The target is an Immunity protein 63 domain-containing protein from Cytophagales, and the sequence below may be one domain of it. The binder is a 64-residue minibinder with three helices.

Target sequence: MTLSAIKEQIETLGGLINVPHHLYPTYGYSADGALPHIELDGSGTFHFVVVERGQELERRATTALDDLLYWIFDTITFSMACRFELDNRNHSQDFRRILFSQQEEFLGRININWQETKRTEHNLILTKHPFTDEVFNS

Starting design: MSKKEKLKKLLEKYMESIGIPPVGIQAKAFRKALNEAIKKDPNVEQPKSKNGLYDILKKVKEEN

Backbone model:
Amino acid sequence: MTLSAIKEQIETLGGLINVPHHLYPTYGYSADGALPHIELDGSGTFHFVVVERGQELERRATTALDDLLYWIFDTITFSMACRFELDNRNHSQDFRRILFSQQEEFLGRININWQETKRTEHNLILTKHPFTDEVFNS
Amino acid sequence: MSKKEKLKKLLEKYMESIGIPPVGIQAKAFRKALNEAIKKDPNVEQPKSKNGLYDILKKVKEEN
Repeated sequence: MTLSAIKEQIETLGGLINVPHHLYPTYGYSADGALPHIELDGSGTFHFVVVERGQELERRATTALDDLLYWIFDTITFSMACRFELDNRNHSQDFRRILFSQQEEFLGRININWQETKRTEHNLILTKHPFTDEVFNS
Repeated sequence: MSKKEKLKKLLEKYMESIGIPPVGIQAKAFRKALNEAIKKDPNVEQPKSKNGLYDILKKVKEEN
């Protein structure tokens, strides 16, 4: 597996949901600005890395390509869902209703197993922090 | 650790606990979207939700 092959696969999958160009990771180097980048070391381990202002904020390592791709698309689809929620905001409900639902929908277009994983993660969050719908009376 | 850094860490921990990534480009995108929503309509805040994301975010803004 090479970085070039990973890039091609990510772009193919991203095409399924029309990922904006600026949300794709960089490969083998950091563009800073909290944009993730991917490293592949000599042992075949993939690294998902986040750098901001020259400071490494996060690094996840895996030997499973599916883990890496999930982390990448989890990141991308969350950003896309934020824009969607802002554009479709419902003032009478918890913003997470639209945000979580849309992220799951984006993932489902790419990989049904990733959708199921994210839905489970969201349901666990909601167990401790249930939706709180607010109605403002004018 | 400064008051600002303590509040930032509190916000990040709360965001993660409710499914909002606390760092990276997603965190930036979320905070930008939330700030735009608040500017357009201050009532988008969660006034009935004690110790919620909006309350923490508001405290962070007041410290800046």

Every structure here is a computed model, and every change in binding is a prediction, not a measurement.

In its modelled pose, the starting design lays its second helix and the loop before it along a greasy helical face of the target. Binder Phe30 sits at the centre, against the target's Phe78, Cys82 and Phe95. Beside it, Ala29 rests on Ser79. In the loop, Ile20 meets Phe95, Ile25 meets Thr75 and Gln26 covers Phe78. Lys28 touches Ala34 and pairs its charge with Glu52, while Leu53, on the third helix, reaches Phe95. Each mutant below is compared with the incumbent, the best design so far.

## Ala33Met

Problem: Ala33 is on the binder's second helix, facing the target. In what direction, if any, would Ala33Met move binding to the target?

Solution: Upward, by prediction, so Met33 joins the incumbent. Ala33 only grazes the target's Cys82 and Leu86. Met33 makes firm contact with Cys82, and the pose shifts a little. The likely reason is size: a longer, greasy side chain covers more of a nonpolar surface.

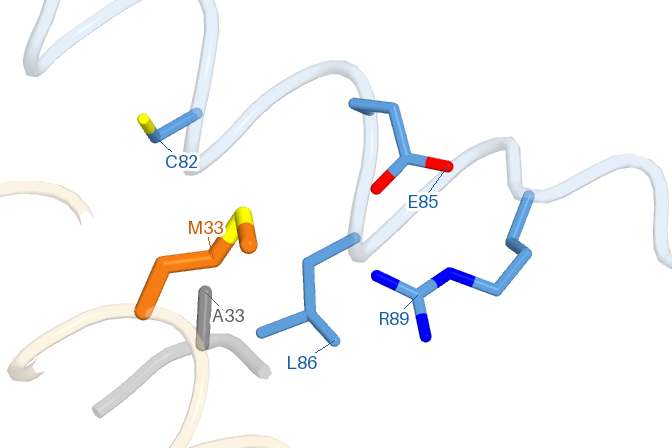
Close-up of Ala33Met, with the old side chain in gray, the new one in orange and the target's Cys82, Glu85, Leu86 and Arg89 in blue. In every panel, a dashed line is a polar contact in that particular model; the discussion ignores those that don't recur across predictions.

## Gly19Thr

Problem: Gly19 is in the loop after the binder's first helix. Might the Gly19Thr variant be expected to bind the target more poorly?

Solution: Yes, far poorer binding is expected, and the incumbent stays. Gly19 lies lightly against the target's Ile125 and His129. With Thr19 the model settles on no reliable pose, so there are no new contacts to read. Perhaps the bulkier side chain has no room where glycine fits.

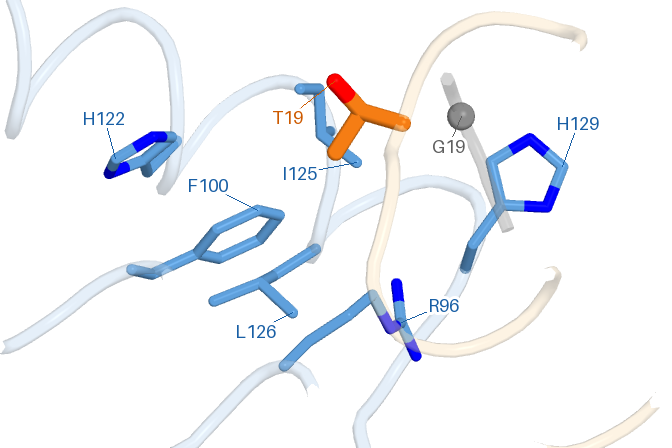
Gly19Thr laid onto the earlier design's pose, near the target's Arg96, Phe100, His122, Ile125, Leu126 and His129.

## Glu36Trp

Problem: Glu36, on the second helix, forms a salt bridge with the target's Arg83. So if I introduce Glu36Trp, does binding go down?

Solution: No, it is predicted to hold steady, and the incumbent is kept. Trp36 gives up the salt bridge and rests on the target's Leu86 instead. Binder Lys40 also no longer sits close to Arg83, whose charge it shares. A greasy contact may roughly repay the lost charge pairing.

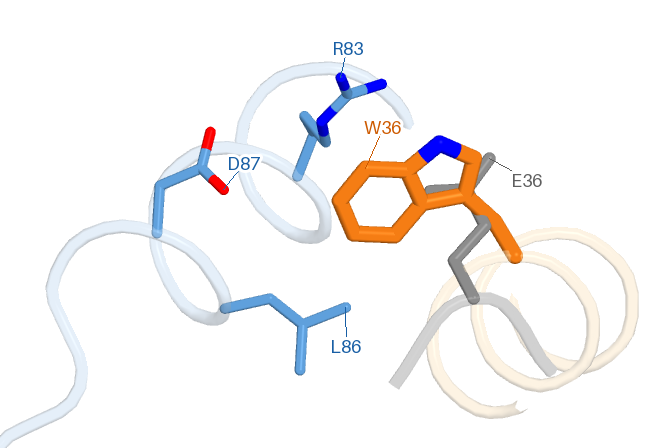
Close-up of Glu36Trp with the target's Arg83, Leu86 and Asp87.

## Phe30Tyr

Problem: I am working through a panel of designs and would really appreciate your view: does Phe30Tyr, in the middle of the second helix, make the binder stick better to the target?

Solution: No, it makes predicted binding much worse, so Phe30 stays in the incumbent. Phe30 packs against the target's Phe95, and the Tyr30 mutant has no pose the model trusts. The substitution adds little more than a hydroxyl, so a polar group in a greasy spot is the likely trouble.

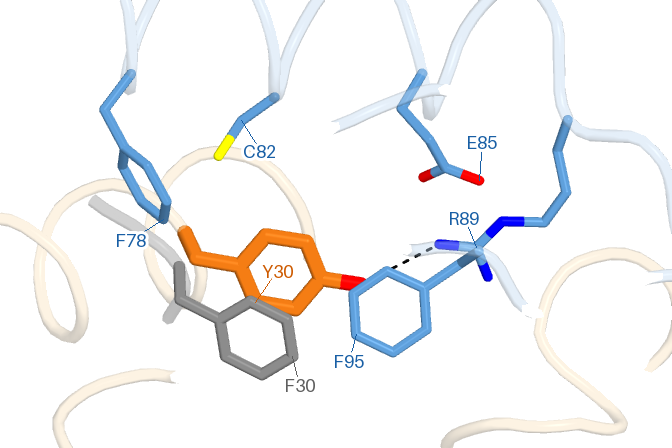
Close-up of Phe30Tyr with the target's Phe78, Cys82, Glu85, Arg89 and Phe95.

## Lys50Pro

Problem: Lys50 is on the third helix and has no lasting contact with the target. Does Lys50Pro make this binder a better binder?

Solution: No, a worse one, by prediction, and the incumbent is unchanged. The pose shifts, and Pro50 comes only loosely near the target's Gln93, Asp94, Thr132, Glu134 and Phe136. Elsewhere, binder Ile25 gains a contact with Ala34. Nothing in these contacts accounts for the loss, so the cause stays open.

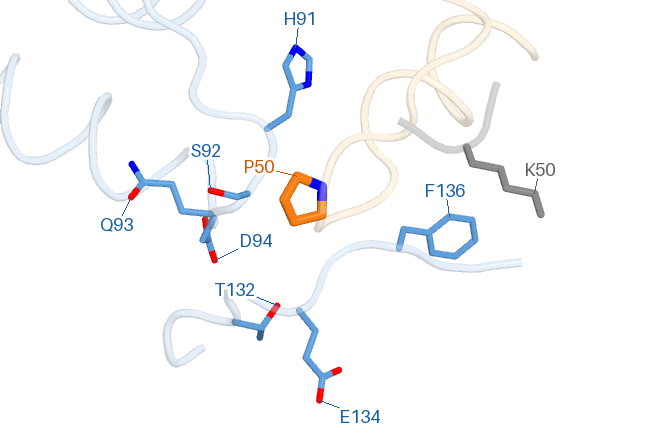
Lys50Pro, with the old binder laid onto the new pose, near the target's His91, Ser92, Gln93, Asp94, Thr132, Glu134 and Phe136.

## Glu16Asp, Ser17Ala and Glu63Gln

Problem: Glu16 and Ser17 are on the first helix, near the target's His129, and Glu63 is on the third helix, without a steady contact. Explain whether the variant with Glu16Asp, Ser17Ala and Glu63Gln gains or loses affinity for the target compared with the incumbent.

Solution: Neither; affinity is predicted to be conserved, and the incumbent stays. Asp16 hydrogen-bonds to His129, which Glu16 only brushes. The backbone at 17 trades its hydrogen bond to His129 for one to Arg96, while Ala17 packs on His129. In the shifted pose Ile18 and Ile20 reach Phe78 and Ile25 reaches Ala34, but Ile18 loses its backbone bond to Arg96 and Lys28 leaves Ala34. Position 63 stays out of contact. Gains and losses may simply cancel.

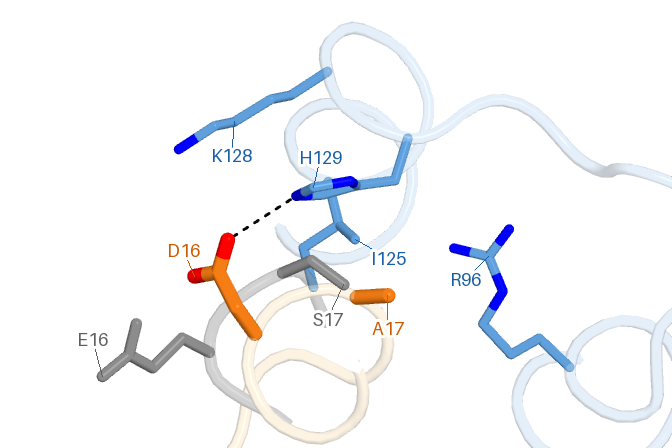
Ser17Ala and Glu16Asp, with the old binder laid onto the new pose, near the target's Arg96, Ile125, Lys128 and His129.

## Ala29Gly

Problem: Ala29 is on the second helix, next to Phe30. In what direction, if any, would Ala29Gly move binding to the target?

Solution: Downward, by prediction, and the incumbent keeps Ala29. This small side chain nestles against the target's Phe78 and Ser79. Gly29 has no side chain to put there, and the model finds no dependable pose. The lost methyl group may be enough to weaken the fit.

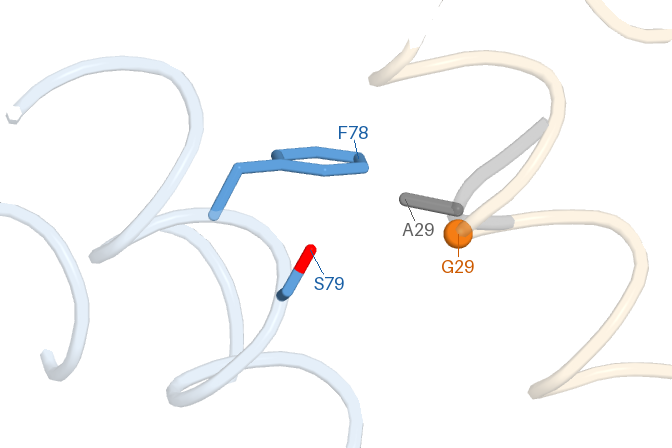
Close-up of Ala29Gly with the target's Phe78 and Ser79.

## Gln26Ser

Problem: Gln26 is in the loop before the second helix and lies over the target's Phe78. Might the Gln26Ser variant be expected to bind the target more poorly?

Solution: Yes, much poorer binding is expected, so Gln26 remains in the incumbent. No trustworthy pose emerges for the mutant, and its contacts cannot be compared. Serine is much shorter than glutamine, so it probably cannot cover Phe78 in the same way.

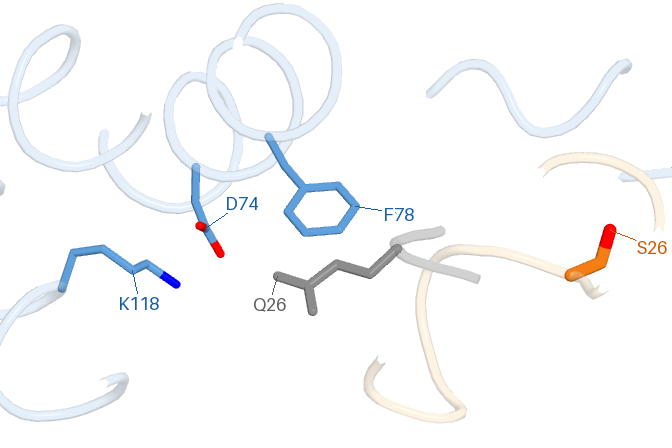
Gln26Ser laid onto the earlier design's pose, near the target's Asp74, Phe78 and Lys118.

## Phe30Gln

Problem: Position 30 again, where the incumbent's Phe30 packs on the target's Phe95. So if I introduce Phe30Gln, does binding go down?

Solution: Yes, it is predicted to drop, and the incumbent is kept. As with Tyr30, the pose is unreliable. Glutamine is polar and has no aromatic ring, which should suit a greasy site poorly. Polarity does not explain everything, though, since the milder-looking Tyr30 is predicted to fare worse still.

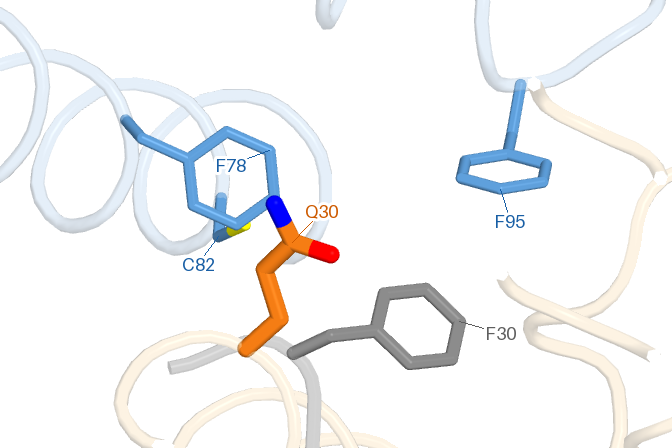
Close-up of Phe30Gln with the target's Phe78, Cys82 and Phe95.

## Tyr14Val and Gln26Ile

Problem: Tyr14, on the first helix, packs on the target's Phe95, and Gln26 packs on Phe78. I am working through a panel of designs and would really appreciate your view: do Tyr14Val and Gln26Ile together make the binder stick better to the target?

Solution: No, they make predicted binding worse, and the incumbent stays. Val14 has no steady contact with the target, whereas Ile26 still covers Phe78. The pose shifts, bringing Ile20 onto Phe78 and Ile25 onto Ala34. Valine's smaller size may cost the Phe95 contact, but the pair was tried together, so neither substitution can be blamed alone.

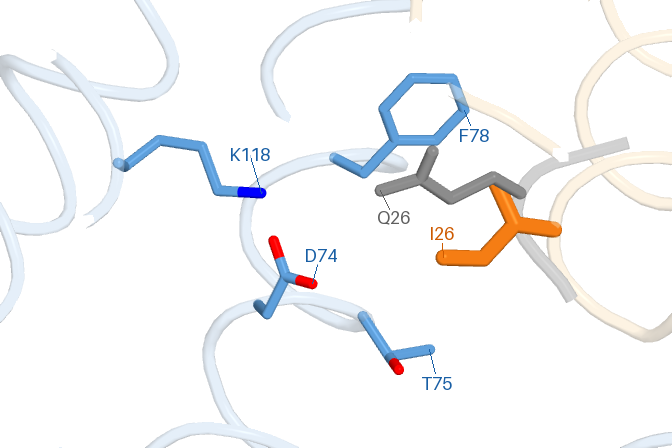
Close-up of Gln26Ile with the target's Asp74, Thr75, Phe78 and Lys118.

## Tyr14Leu and Gln26His

Problem: The same two positions, with different side chains. Do Tyr14Leu and Gln26His make this binder a better binder?

Solution: Yes, by prediction they do, and both enter the incumbent. Leu14 keeps the contact with the target's Phe95, and His26 touches Thr75 as well as Phe78. The pose shifts too: Ile20 reaches Phe78, Ser17 packs on His129, and the backbone bond to Arg96 passes from Ile18 to Ser17, which gives up its own to His129. The broader contact at 26 may help, but the two substitutions are not separated.

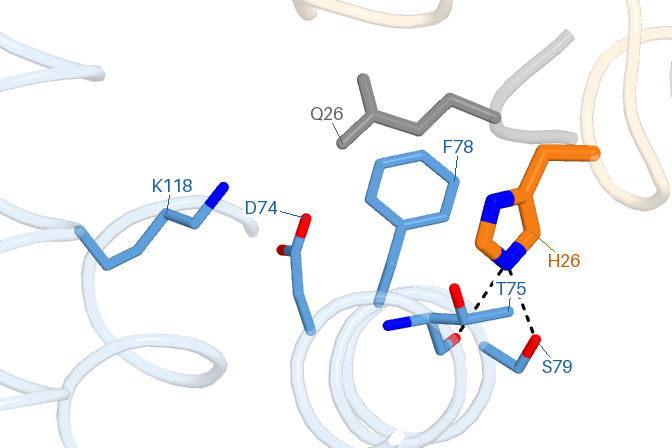
Close-up of Gln26His with the target's Asp74, Thr75, Phe78, Ser79 and Lys118.

## Ile25Pro

Problem: Ile25 is in the loop, against the target's Ala34 and Pro36. Explain whether the Ile25Pro variant gains or loses affinity for the target compared with the incumbent.

Solution: It gains affinity, by prediction, and Pro25 is carried forward. Pro25 leaves Ala34, keeps Pro36 and adds Val50 and Thr75. Elsewhere, Met33 reaches Leu86 and Lys50 reaches Phe136. A compact nonpolar residue seems to suit this mostly greasy pocket.

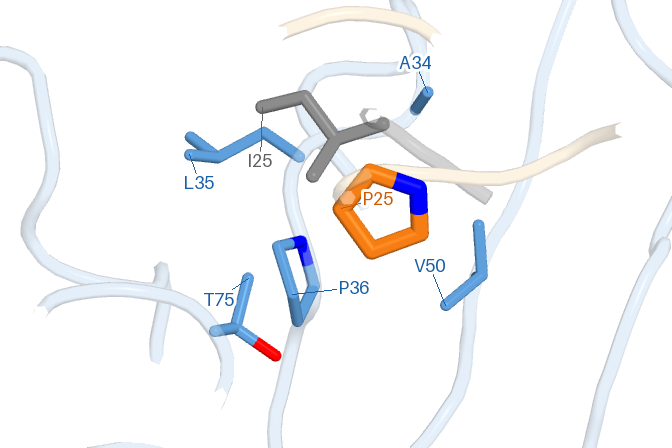
Close-up of Ile25Pro with the target's Ala34, Leu35, Pro36, Val50 and Thr75.

## His26Lys and Asn43Asp

Problem: His26 hydrogen-bonds to the target's Asp74 and packs on Thr75 and Phe78, while Asn43, in a loop, has no steady contact. In what direction, if any, would His26Lys with Asn43Asp move binding to the target?

Solution: No direction; it is predicted to stay put, and the incumbent keeps His26 and Asn43. Lys26 forms a salt bridge with Asp74 and still covers Phe78, but it loses Thr75 and sits near the like-charged Lys118. Asp43 remains out of contact. Lys28 also leaves Ala34, and Lys40 moves out of Arg83's neighbourhood. The new attraction may be offset by the repulsion.

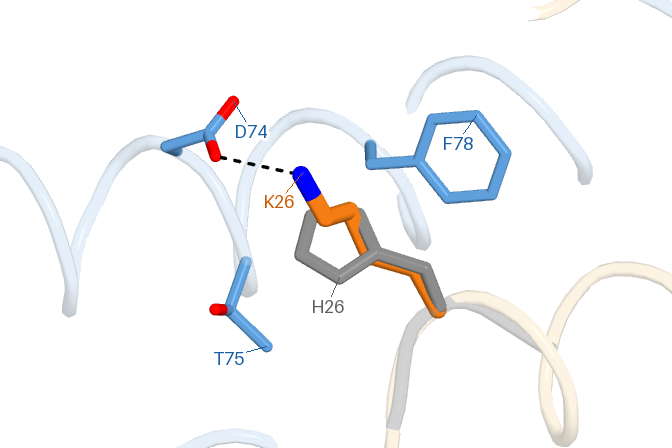
Close-up of His26Lys with the target's Asp74, Thr75 and Phe78.

## Ser17Gly, Ile20Thr and Asn51Lys

Problem: Ser17 is on the first helix, Ile20 in the following loop and Asn51 on the third helix. Might the variant with Ser17Gly, Ile20Thr and Asn51Lys be expected to bind the target more poorly?

Solution: No; it should bind better, by prediction, and all three are carried forward. Yet the direct contacts shrink. Gly17 keeps its backbone bond to the target's Arg96 but loses His129, Thr20 loses Phe78, and Lys51 merely skims Arg53. In the shifted pose Pro25 loses its contacts, while Leu14 gains Phe136 and both Pro21 and Pro22 settle on Phe78. These new greasy contacts may outweigh the losses, though no single substitution can take the credit.

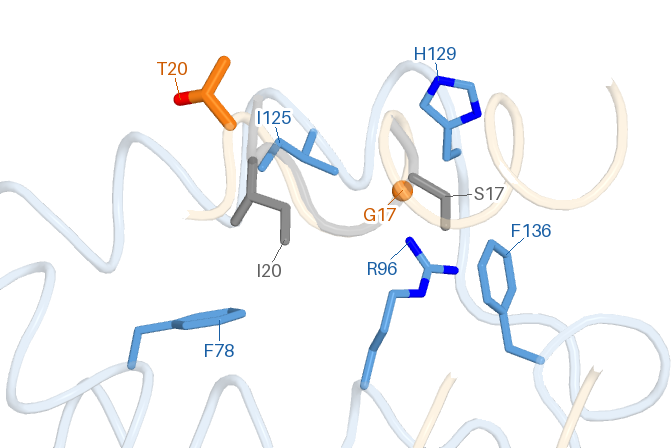
Close-up of Ser17Gly and Ile20Thr with the target's Phe78, Arg96, Ile125, His129 and Phe136.

## Ala37Lys

Problem: Ala37 is on the second helix and has no steady contact with the target. So if I introduce Ala37Lys, does binding go down?

Solution: No, it is predicted to go up, and Lys37 enters the incumbent. Its side chain hydrogen-bonds to the target's backbone at Val135 and Asn137 and packs on Phe136. Lys13 also gains a salt bridge with Asp133, and His26 a backbone bond to Ser79. In exchange, Phe30 leaves Cys82, Met33 leaves Glu85 and Lys40 loses its bond to the backbone of Asn137. A long, polar-tipped side chain probably helps by reaching what alanine cannot.

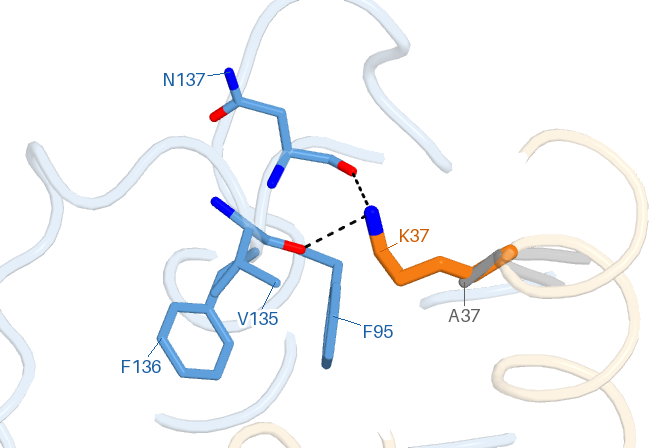
Close-up of Ala37Lys with the target's Phe95, Val135, Phe136 and Asn137.

## Lys61Ala

Problem: Lys61 is on the third helix and passes close to the target's Glu58. I am working through a panel of designs and would really appreciate your view: does Lys61Ala make the binder stick better to the target?

Solution: No, it makes predicted binding far worse, and the incumbent keeps Lys61. Ala61 has no steady contact, and Pro21 and Pro22 both come away from Phe78. Lys32 also moves away from the like-charged Arg83. Losing a positive charge near Glu58 may contribute, but so light a contact hardly explains so large a fall.

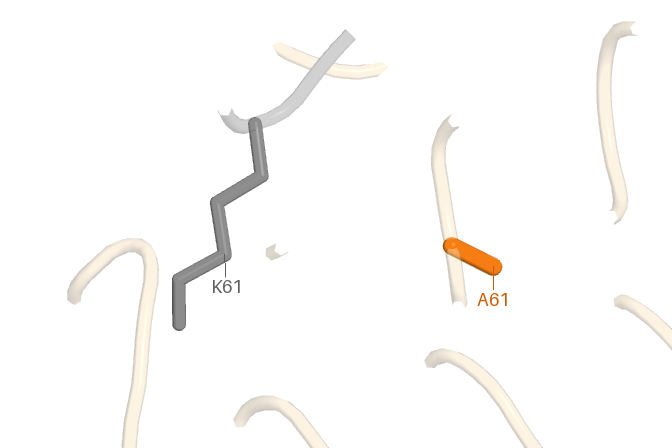
Lys61Ala, with the old binder laid onto the new pose and no target residue close enough to be drawn.

## The overall best

The best design is the incumbent that carries Lys37. It is predicted to bind far better than the starting design, with a confidently modelled interface.

Final design: MSKKEKLKKLLEKLMEGIGTPPVGPHAKAFRKMLNEKIKKDPNVEQPKSKKGLYDILKKVKEEN

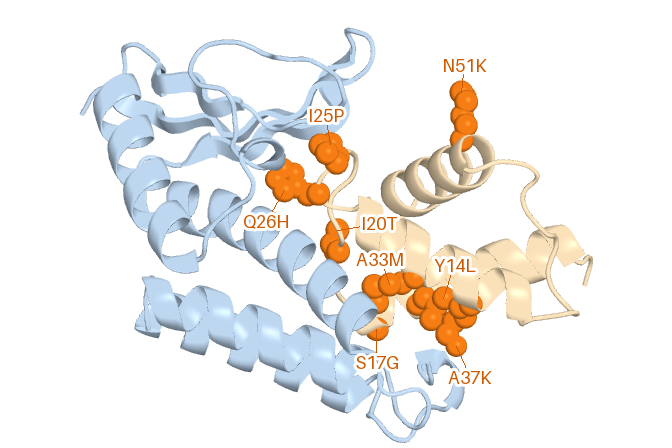
The whole final complex, with the target in pale blue, the binder in pale orange and the side chains that differ from the start as orange spheres.

## What this target wants from a binder

The predictions favor a greasy core with polar contacts around it. Phe30 belongs at the centre, on the target's Phe78; both polar replacements tried there fare worse. Next to it, Ala29 is preferred to glycine, and a long nonpolar residue such as Met33 suits Cys82, Leu86 and Phe95.

In the loop, position 26 needs reach. Histidine is in the best design, lysine looks equivalent alongside a second change, and serine is far worse. Proline is favored at 25, and Gly19 is best left alone. At 14, leucine holds Phe95 and Phe136 while valine loses its grip, though both were tried only with changes at 26.

Around the rim, Lys37 suits the exposed backbone near Val135 and Asn137, Lys13 pairs with Asp133, and Lys58 with Glu52. Position 36 tolerates either glutamate or tryptophan. Keep Lys61, and avoid proline at 50, even though the contacts explain neither result well.